Designing an antibody Fv against PurS

Target, phosphoribosylformylglycinamidine synthase subunit PurS from Euryarchaeota archaeon RBG_16_68_12: MGHGPFESLKYAVGIRGPGEVVRARVEIHLKKGVADPEGDNVLKALKLLGFQSVSAVRSIKVFEIDIGERSRAGAQTAVEEMCRKLLANPVIHDYRIRVESPKAPPRVRKRSARR

Starting Fv: VH: EVQLQESGPSLVKPSQTLSLTCSVTGDSITNNFWSWIRKFPGNKLEYMGYIDQDGDTTYHPSLKSRISITRDTSKNQHYLQLSSVTTEDTATYYCANTSKGYWGEGTLVTVSA VL: DIVLTQSPATLSVTPGDSVSLSCRASQSVTKQLHWYQQKSHESPRLLIKYASTLQSGIPSRFSGSGSGTDFTLSINSVETEDFGMYFCQQDYADPLTFGGGTKLEIK

Here is the predicted structure of the unmutated complex.
Amino acid sequence: MGHGPFESLKYAVGIRGPGEVVRARVEIHLKKGVADPEGDNVLKALKLLGFQSVSAVRSIKVFEIDIGERSRAGAQTAVEEMCRKLLANPVIHDYRIRVESPKAPPRVRKRSARR
Amino acid sequence: EVQLQESGPSLVKPSQTLSLTCSVTGDSITNNFWSWIRKFPGNKLEYMGYIDQDGDTTYHPSLKSRISITRDTSKNQHYLQLSSVTTEDTATYYCANTSKGYWGEGTLVTVSA
Amino acid sequence: DIVLTQSPATLSVTPGDSVSLSCRASQSVTKQLHWYQQKSHESPRLLIKYASTLQSGIPSRFSGSGSGTDFTLSINSVETEDFGMYFCQQDYADPLTFGGGTKLEIK
Repeated sequence: MGHGPFESLKYAVGIRGPGEVVRARVEIHLKKGVADPEGDNVLKALKLLGFQSVSAVRSIKVFEIDIGERSRAGAQTAVEEMCRKLLANPVIHDYRIRVESPKAPPRVRKRSARR
Repeated sequence: EVQLQESGPSLVKPSQTLSLTCSVTGDSITNNFWSWIRKFPGNKLEYMGYIDQDGDTTYHPSLKSRISITRDTSKNQHYLQLSSVTTEDTATYYCANTSKGYWGEGTLVTVSA
Repeated sequence: DIVLTQSPATLSVTPGDSVSLSCRASQSVTKQLHWYQQKSHESPRLLIKYASTLQSGIPSRFSGSGSGTDFTLSINSVETEDFGMYFCQQDYADPLTFGGGTKLEIK
């Protein structure tokens, strides 16, 4: 809803100031065949509440991570490492990383800008 | 297992456009950043640019007037175009996902009359 | 552009020697400095991410250290398979850049 899509499409990436952040969203999914007790319990509860046509509920953990003064590619690299070291278990998880799009309106000294 | 393979002509004439394809298997190209990197004679590497999950690109400033990185998500491919080439563009061209350390085999492109 | 200066340009050693390769950045890259090995006729191979994180499948004789502007790749007891080019690479800021490389060669 922000002002990115409705503002200038011709704007070049502006100046990045100190303290700016790149936002990454990390979705941690259970691999196929891994038990999902939270999703299963929610499904059971929804059916008891009358939503009987619900056939499945899958739980997904999401982290939103602000990373200071990084290129979008650098943020991707850092979050990949965070997933490997902490956020995900490669035996039971898949993960998806999305780094903030450069189409957001640039704001000199007020928000992150793209080059 | 993710695999990358470059393809395209090995010989390009000066002033023409160099066009290369990176074919990716084992992952969707909409899930990651994908890059083009070249190695010059003399073992110098240049990070040419990358395309993100949304299809937005970032290019090395020295190439910005001549480079285009695009993709076709239905074919799971991304592409490099470098216009107005000179002999200085002779290099081995790699496609890569540098955040995960995946690299193609590389393809030598020679720019010669 | 962040310039990465690697030294020495060439390092001649005997297998069994321990060596250190330097990468200096023109401005701080925090720990966003990565190390690659490239042997003749091969693609680059990622050795170290984030200054010091050894990648899966890389021998433990490789290690990395540093932060900010000064970084070191160390090889304890060089083996014959280690000869080749070594590059540092930063992804702290666009444009992403590589160092000029260090050639590790047999004496």

The site centers on a target helix running from Arg72 to Lys85, together with the preceding loop (Glu69 to Ser71) and a strand (Ile97 to Val99). Numbering is sequential along each chain, and residues without a heavy-chain or light-chain label belong to the target. All structures and binding outcomes here are computed predictions, not assay measurements. Each round modifies the parent, the best design so far, and is compared with it.

1. What happens with heavy-chain Y50F and light-chain T53I? Result: the pair is computed to be unfavorable. In the parent, heavy-chain Tyr50 rests on Ala73, while light-chain Thr53 lies against Glu81 and hydrogen-bonds to Lys85. Both swaps remove a hydroxyl, which may matter on so polar a surface, but the variant has no reliable pose to inspect.

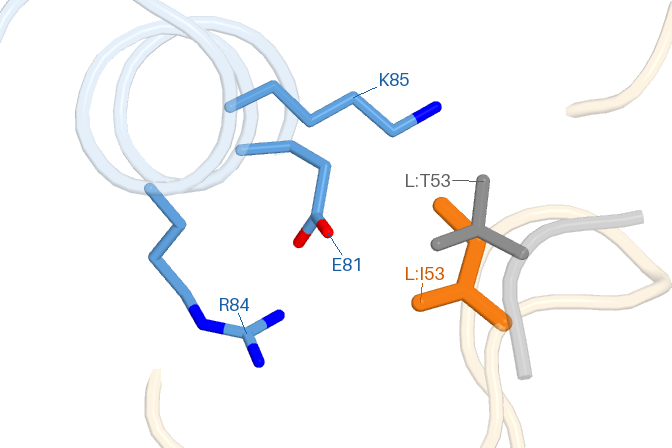
Light-chain T53I near Glu81, Arg84 and Lys85, with the old side chain gray, the new one orange and target residues blue. The close-ups each come from a single predicted structure, whose polar contacts are dashed; the discussion ignores those that don't recur across predictions.

2. How does light-chain D94E/P95S fare in CDR-L3? Result: it is computed to be unfavorable. Light-chain Glu94 keeps the aspartate's contact with Ser71, adding a salt bridge to Arg16 and a hydrogen bond to the Arg72 backbone. These gains leave the outcome unexplained. Light-chain position 95 has no lasting target contact either way, though its proline may help shape the loop.

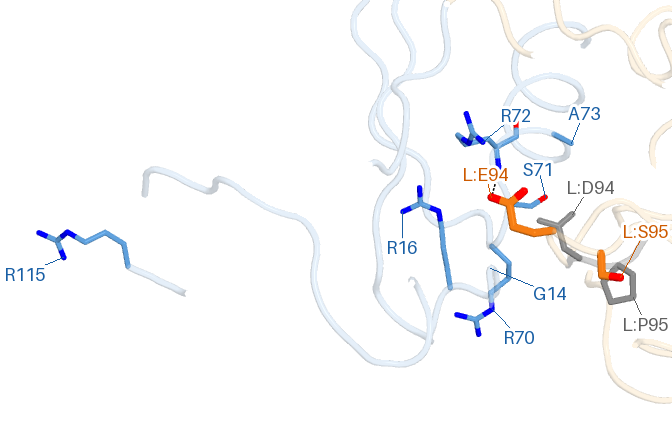
Light-chain D94E/P95S near Arg16, Ser71 and Arg72.

3. What about heavy-chain D54I/D56F with light-chain T30V? Result: the computed effect is unfavorable. The parent's heavy-chain Asp54 pairs with Arg98, heavy-chain Asp56 binds Ser101 and Lys103, and light-chain Thr30 grazes Arg70. Hydrophobic replacements cannot form those salt bridges, a plausible cost, although the new pose is too uncertain to confirm it.

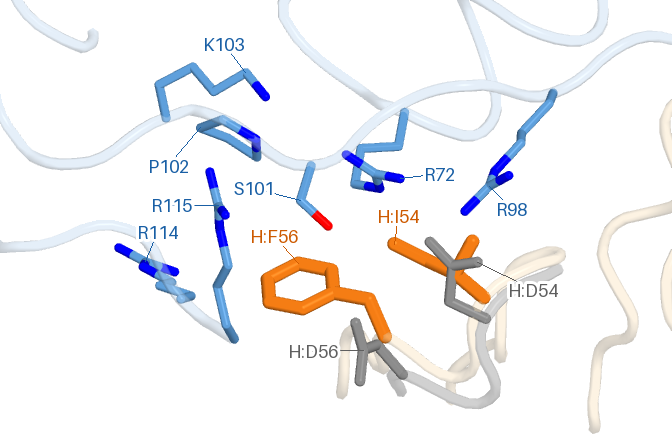
Heavy-chain D54I/D56F near Arg98, Ser101 and Lys103.

4. What follows from heavy-chain Y50F with light-chain Q32L/K49D? Result: the set is computed to be strongly unfavorable, and no dependable pose emerges. Leucine cannot reproduce the hydrogen bonds from light-chain Gln32 to Arg70 and the Gly74 backbone. Light-chain Lys49, a framework residue paired with Glu81, becomes an acid that could repel it. The heavy-chain hydroxyl near Ala73 also goes.

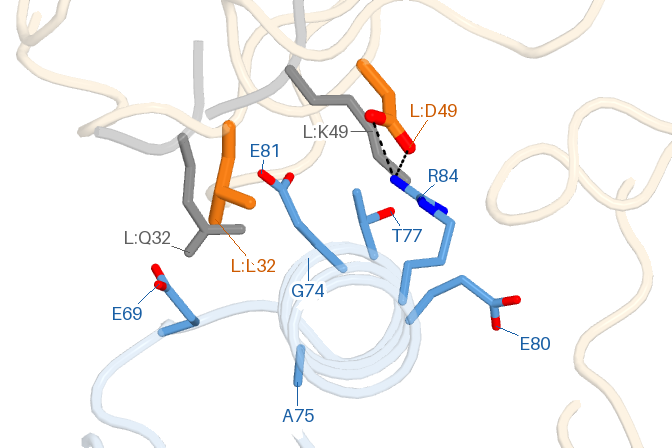
Light-chain Q32L/K49D near Gly74, Glu80 and Glu81.

5. How do heavy-chain F33W and light-chain P95F compare with the parent? Result: together they are computed to be unfavorable. Heavy-chain Phe33 in CDR-H1 sits against Arg72, Ala73, Gln76 and Val99. Tryptophan hydrogen-bonds to Gln76 but leaves Val99, and heavy-chain Asn32, Tyr50 and Thr58 lose contacts, suggesting that the larger ring disturbs its neighbors. Light-chain position 95 still makes no stable contact.

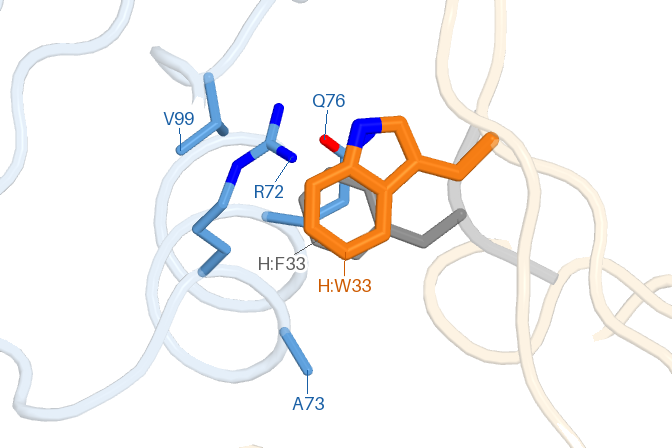
Heavy-chain F33W near Arg72, Ala73, Gln76 and Val99.

6. What does heavy-chain N32Q/S99H do? Result: it is computed to be favorable and becomes the parent. In CDR-H3, heavy-chain His99 keeps serine's packing on Gln76 and Thr77, reaches Ala73 and hydrogen-bonds to Thr77. Heavy-chain Tyr50 also gains a bond to the Ala73 backbone. Meanwhile, heavy-chain position 32 lets go of Gln76, and heavy-chain Lys100 loses its salt bridge to Glu80. A closer fit to the helix may outweigh these losses, though the swaps are not tested separately.

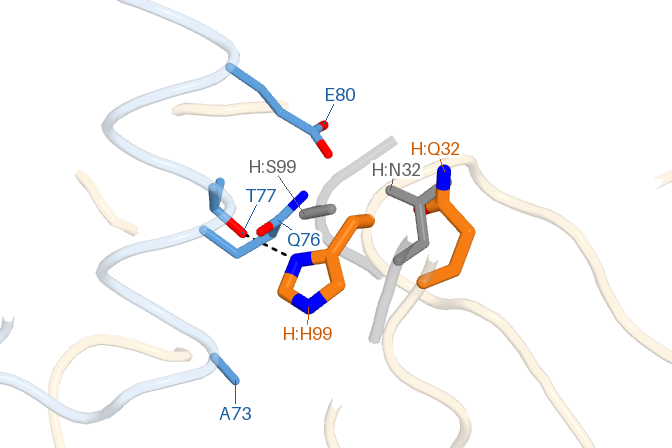
Heavy-chain N32Q/S99H near Ala73, Gln76, Thr77 and Glu80.

7. What comes of light-chain Y92W/A93I? Result: this pair is computed to be unfavorable. Like the tyrosine, light-chain Trp92 lies on Arg70 and makes a backbone-to-backbone hydrogen bond with Ser71. Light-chain position 93 only brushes Ser71, before and after. The added bulk brings no new contact, and the contacts do not explain the decline.

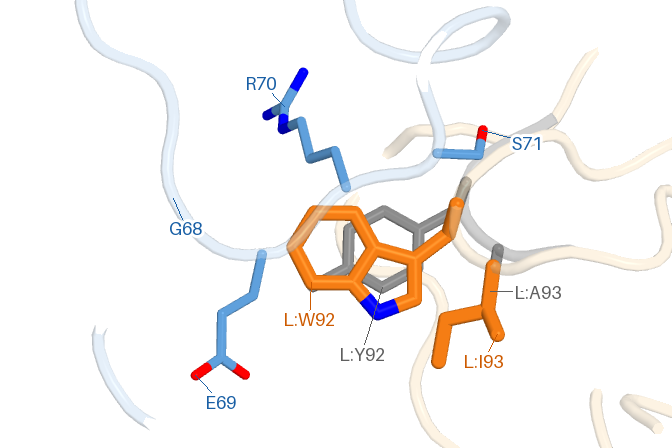
Light-chain Y92W/A93I near Glu69, Arg70 and Ser71.

8. How does the design respond to heavy-chain F33V and light-chain Y92N? Result: the response is computed to be strongly unfavorable, with no trustworthy pose. Both swaps remove an aromatic ring, the heavy-chain one from Arg72, Ala73 and Gln76, the light-chain one from Arg70. Flat rings pack well along arginine, and these smaller side chains probably cover less of it.

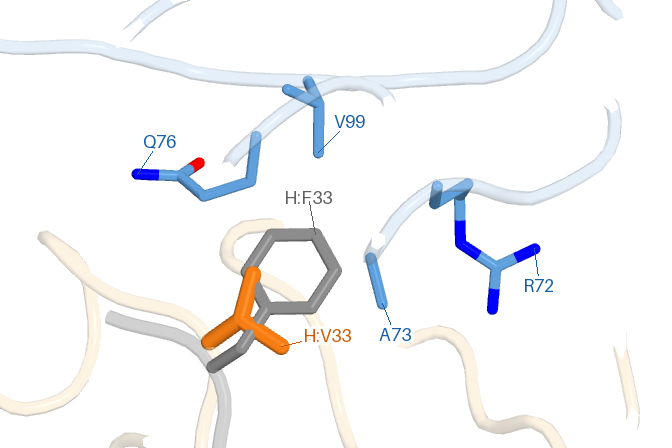
Heavy-chain F33V near Arg72, Ala73 and Gln76.

9. What is the effect of heavy-chain Q53Y with light-chain D91S? Result: it is computed to be strongly unfavorable. Heavy-chain Tyr53 retains glutamine's contact with Arg98 and bond to the Val99 backbone, but not the bond to Ile97. Light-chain Asp91 hydrogen-bonds to Ser71 and Gly74 through its backbone and also bonds to Thr77, whereas serine scarcely reaches them. Heavy-chain His99 loses its Thr77 bond too, suggesting a looser hold on the helix.

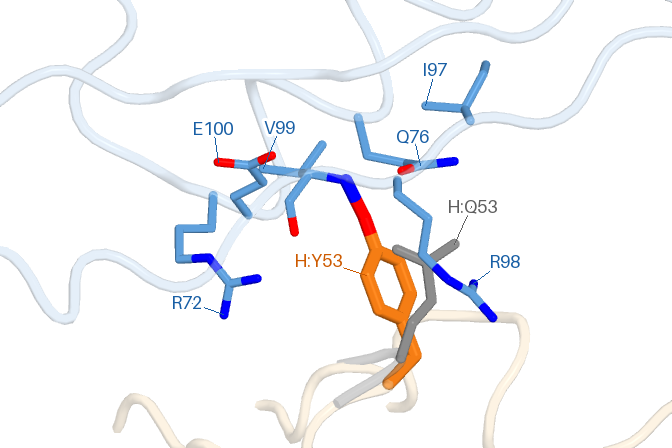
Heavy-chain Q53Y near Ile97, Arg98 and Val99.

10. What if the swaps are light-chain D91N/D94Q? Result: they are computed to be strongly unfavorable. Neutral amides replace the acid bonded to Thr77 and the acid resting on Ser71, and the complex cannot be placed with confidence. Asparagine is close to aspartate in shape, so charge or hydrogen-bond acceptance may matter, at either position.

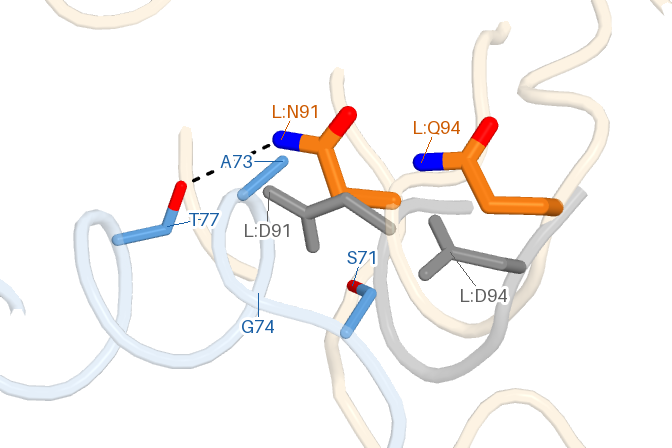
Light-chain D91N/D94Q near Ser71, Gly74 and Thr77.

11. Where do heavy-chain T57A/T58L and light-chain Y92D lead? Result: the computed outcome is strongly unfavorable. Heavy-chain Thr57 only skims Arg72, but heavy-chain Thr58 hydrogen-bonds to it, and neither replacement holds a contact. Light-chain Asp92 keeps the backbone bond to Ser71 and trades ring packing on Arg70 for a salt bridge. It also lands near Glu69, whose like charge may offset that attraction.

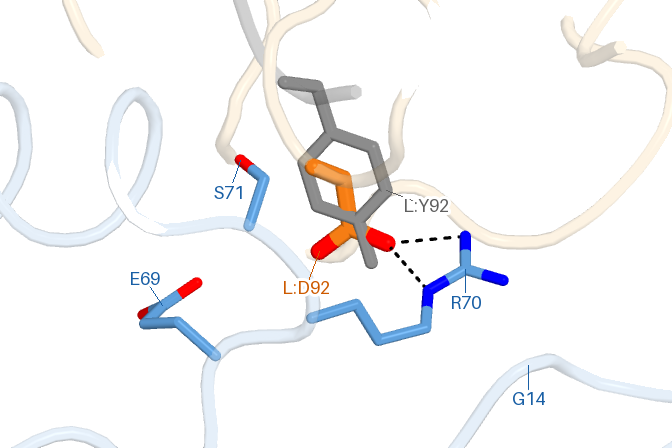
Light-chain Y92D near Glu69, Arg70 and Ser71.

12. How about heavy-chain F33D/D54N with light-chain L96I? Result: the combination is computed to be unfavorable. Heavy-chain Asp33 gives up the ring's packing on Arg72, Ala73 and Gln76, and heavy-chain Asn54 reduces the Arg98 salt bridge to a hydrogen bond. Light-chain position 96 stays marginal, so the heavy-chain losses seem the likelier cause.

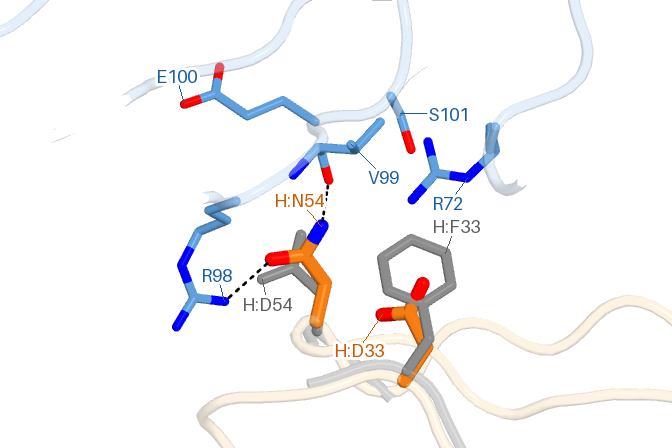
Heavy-chain F33D/D54N near Arg72 and Arg98, with the parent laid onto the new pose.

13. What do heavy-chain H99Y and light-chain Y50F/T53I bring? Result: they are computed to be unfavorable. Heavy-chain Tyr99 bonds to Gln76 instead of Thr77 and leaves Ala73. In CDR-L2, light-chain Phe50 keeps tyrosine's contact with Ala78 but shifts from Glu81 to Thr77. Light-chain Ile53 merely rests on Glu81, where the parent's threonine hydrogen-bonds to Glu81 and Arg84. This charged stretch of helix appears to prefer a polar partner.

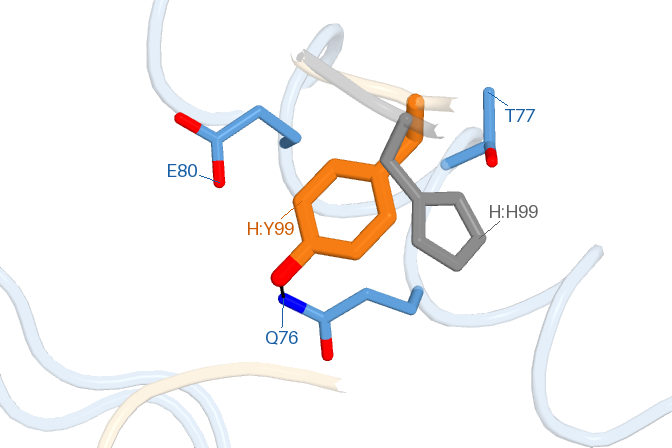
Heavy-chain H99Y near Gln76, Thr77 and Glu80, with the parent laid onto the new pose.

14. How does heavy-chain Y50N/D52Y/Q53S play out in CDR-H2? Result: it is computed to be unfavorable. Heavy-chain Asn50 hardly reaches Ala73, and heavy-chain Tyr52 replaces a salt bridge to Arg72 with packing. Heavy-chain Ser53 bonds to Arg98 rather than the strand backbone. Heavy-chain Asp54 abandons Arg98 and joins heavy-chain Asp56 on Arg72, a rearrangement that apparently fails to compensate.

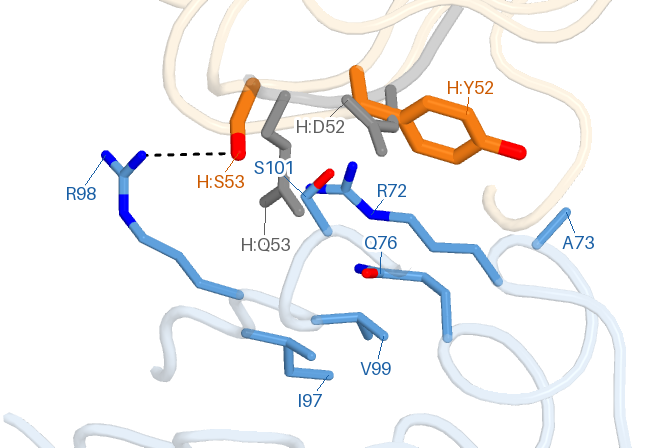
Heavy-chain D52Y/Q53S near Arg72, Ile97, Arg98 and Val99.

15. What happens with heavy-chain D56L and light-chain Q32N/Y92F? Result: the set is computed to be favorable and is carried forward. Heavy-chain position 56 exchanges a hydrogen bond to Ser101 for leucine packing on Arg72. Light-chain Asn32 preserves the bonds to Arg70 and Gly74, while light-chain Phe92 preserves the Arg70 packing and Ser71 backbone bond. Light-chain Thr30 gains a bond to Arg70, though heavy-chain Gln53 loses its bond to Ile97. Better enclosure of the arginines may explain the gain, but no swap can be singled out.

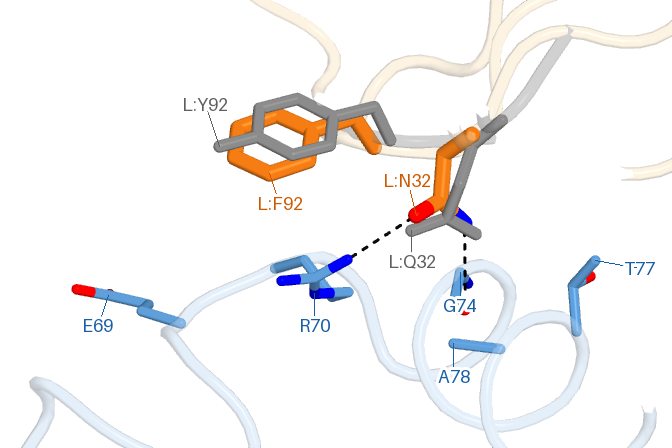
Light-chain Q32N/Y92F near Glu69, Arg70 and Gly74.

16. How do heavy-chain H99M and light-chain F92I fare? Result: the pair is computed to be strongly unfavorable. Methionine still touches Ala73 and Gln76 but lacks histidine's hydrogen bonds to Thr77 and the Ala73 backbone. Light-chain Ile92 holds the target loop's backbone yet packs on Glu69 instead of Arg70, and light-chain Thr30 and Asn32 lose their Arg70 bonds. Heavy-chain Lys100 regains Glu80, evidently without making up the difference.

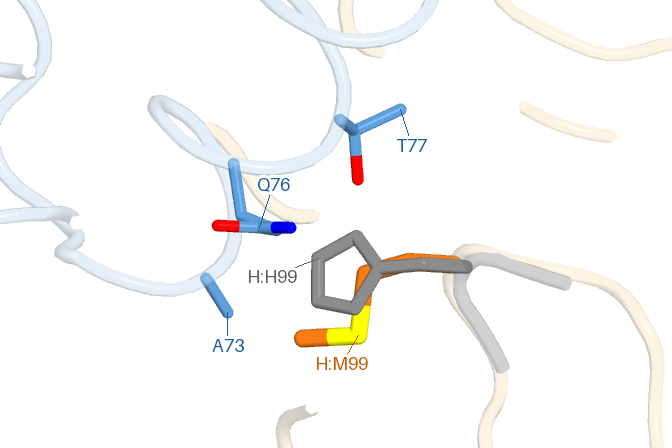
Heavy-chain H99M near Ala73, Gln76 and Thr77, with the parent laid onto the new pose.

17. What about heavy-chain Y50M with light-chain K49R/Y50M? Result: the computed effect is unfavorable. Heavy-chain Met50 loses tyrosine's bond to Ala73 and makes only glancing contact. Light-chain Arg49 moves the salt bridge from Glu80 to Glu81 and approaches Arg84, which may repel it. Light-chain Met50 keeps the packing on Ala78 and Glu81 and adds Thr77, so it is a less obvious cause.

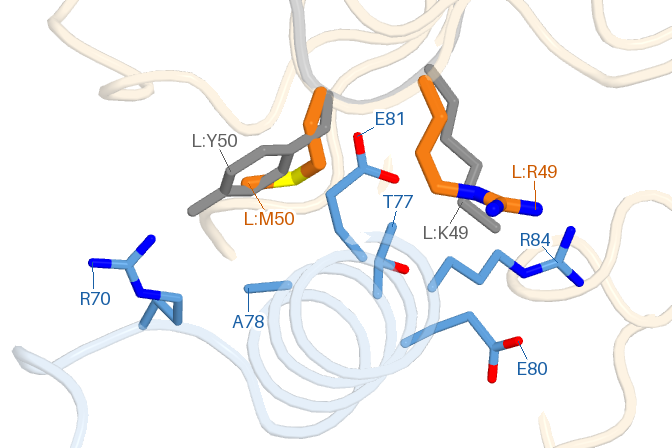
Light-chain K49R/Y50M near Thr77, Ala78, Glu80, Glu81 and Arg84.

18. What does heavy-chain F33D/Y50E/T58P do? Result: it is computed to be strongly unfavorable, and the pose is unresolved. Acids replace the rings that cover Ala73, and proline cannot supply threonine's hydrogen bond to Arg72. Although Arg72 is close, placing charges against the small nonpolar face of Ala73 is probably costly.

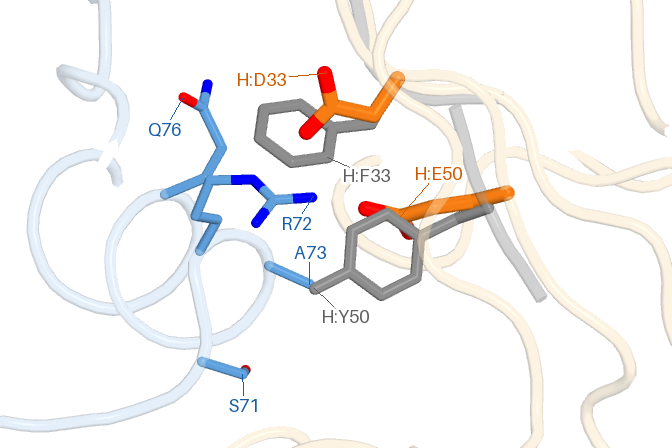
Heavy-chain F33D/Y50E near Arg72, Ala73 and Gln76, with the variant laid onto the parent's pose.

The best design overall comes from round 15 and carries heavy-chain N32Q/D56L/S99H and light-chain Q32N/Y92F. It is computed to be much more favorable than the start, with moderate confidence in its predicted interface.

Final Fv: VH: EVQLQESGPSLVKPSQTLSLTCSVTGDSITNQFWSWIRKFPGNKLEYMGYIDQDGLTTYHPSLKSRISITRDTSKNQHYLQLSSVTTEDTATYYCANTHKGYWGEGTLVTVSA VL: DIVLTQSPATLSVTPGDSVSLSCRASQSVTKNLHWYQQKSHESPRLLIKYASTLQSGIPSRFSGSGSGTDFTLSINSVETEDFGMYFCQQDFADPLTFGGGTKLEIK

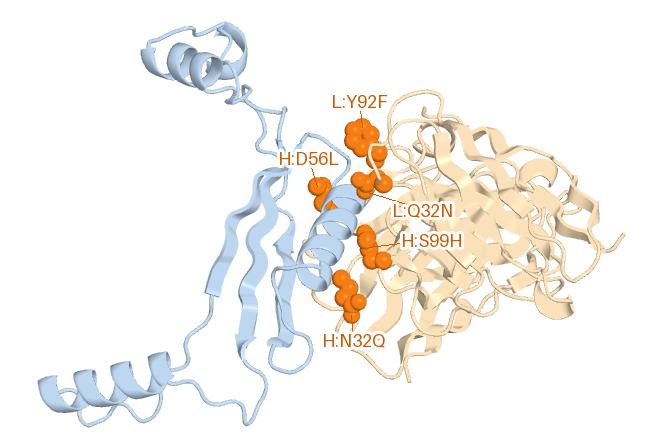
The whole final complex, with the target pale blue, the binder pale orange and side chains that differ from the start as orange spheres.

What does this target want from a binder? Since every round combines swaps, the preferences at single positions are inferences. On the helix, the predictions favor heavy-chain Phe33 and Tyr50 over Ala73, with heavy-chain His99 and light-chain Asp91 supplying hydrogen bonds to Thr77 and the nearby backbone. Farther along, they favor light-chain Lys49 opposite the glutamates and the hydroxyl of light-chain Thr53 between Glu81 and Arg84.

At the arginines, the predictions favor a mix of packing and polar partners. Arg70 takes the ring of light-chain Phe92 and hydrogen bonds from light-chain Thr30 and Asn32. Arg72 takes heavy-chain Asp52, Thr58 and Leu56, while Arg98 takes heavy-chain Asp54 and Gln53.

The predictions argue against removing or enlarging the rings at heavy-chain 33 and light-chain 92, replacing heavy-chain Tyr50, neutralizing light-chain Asp91, or placing like charges near Glu69 and Arg84. They favor a close fit around the start of the helix over simply adding salt bridges.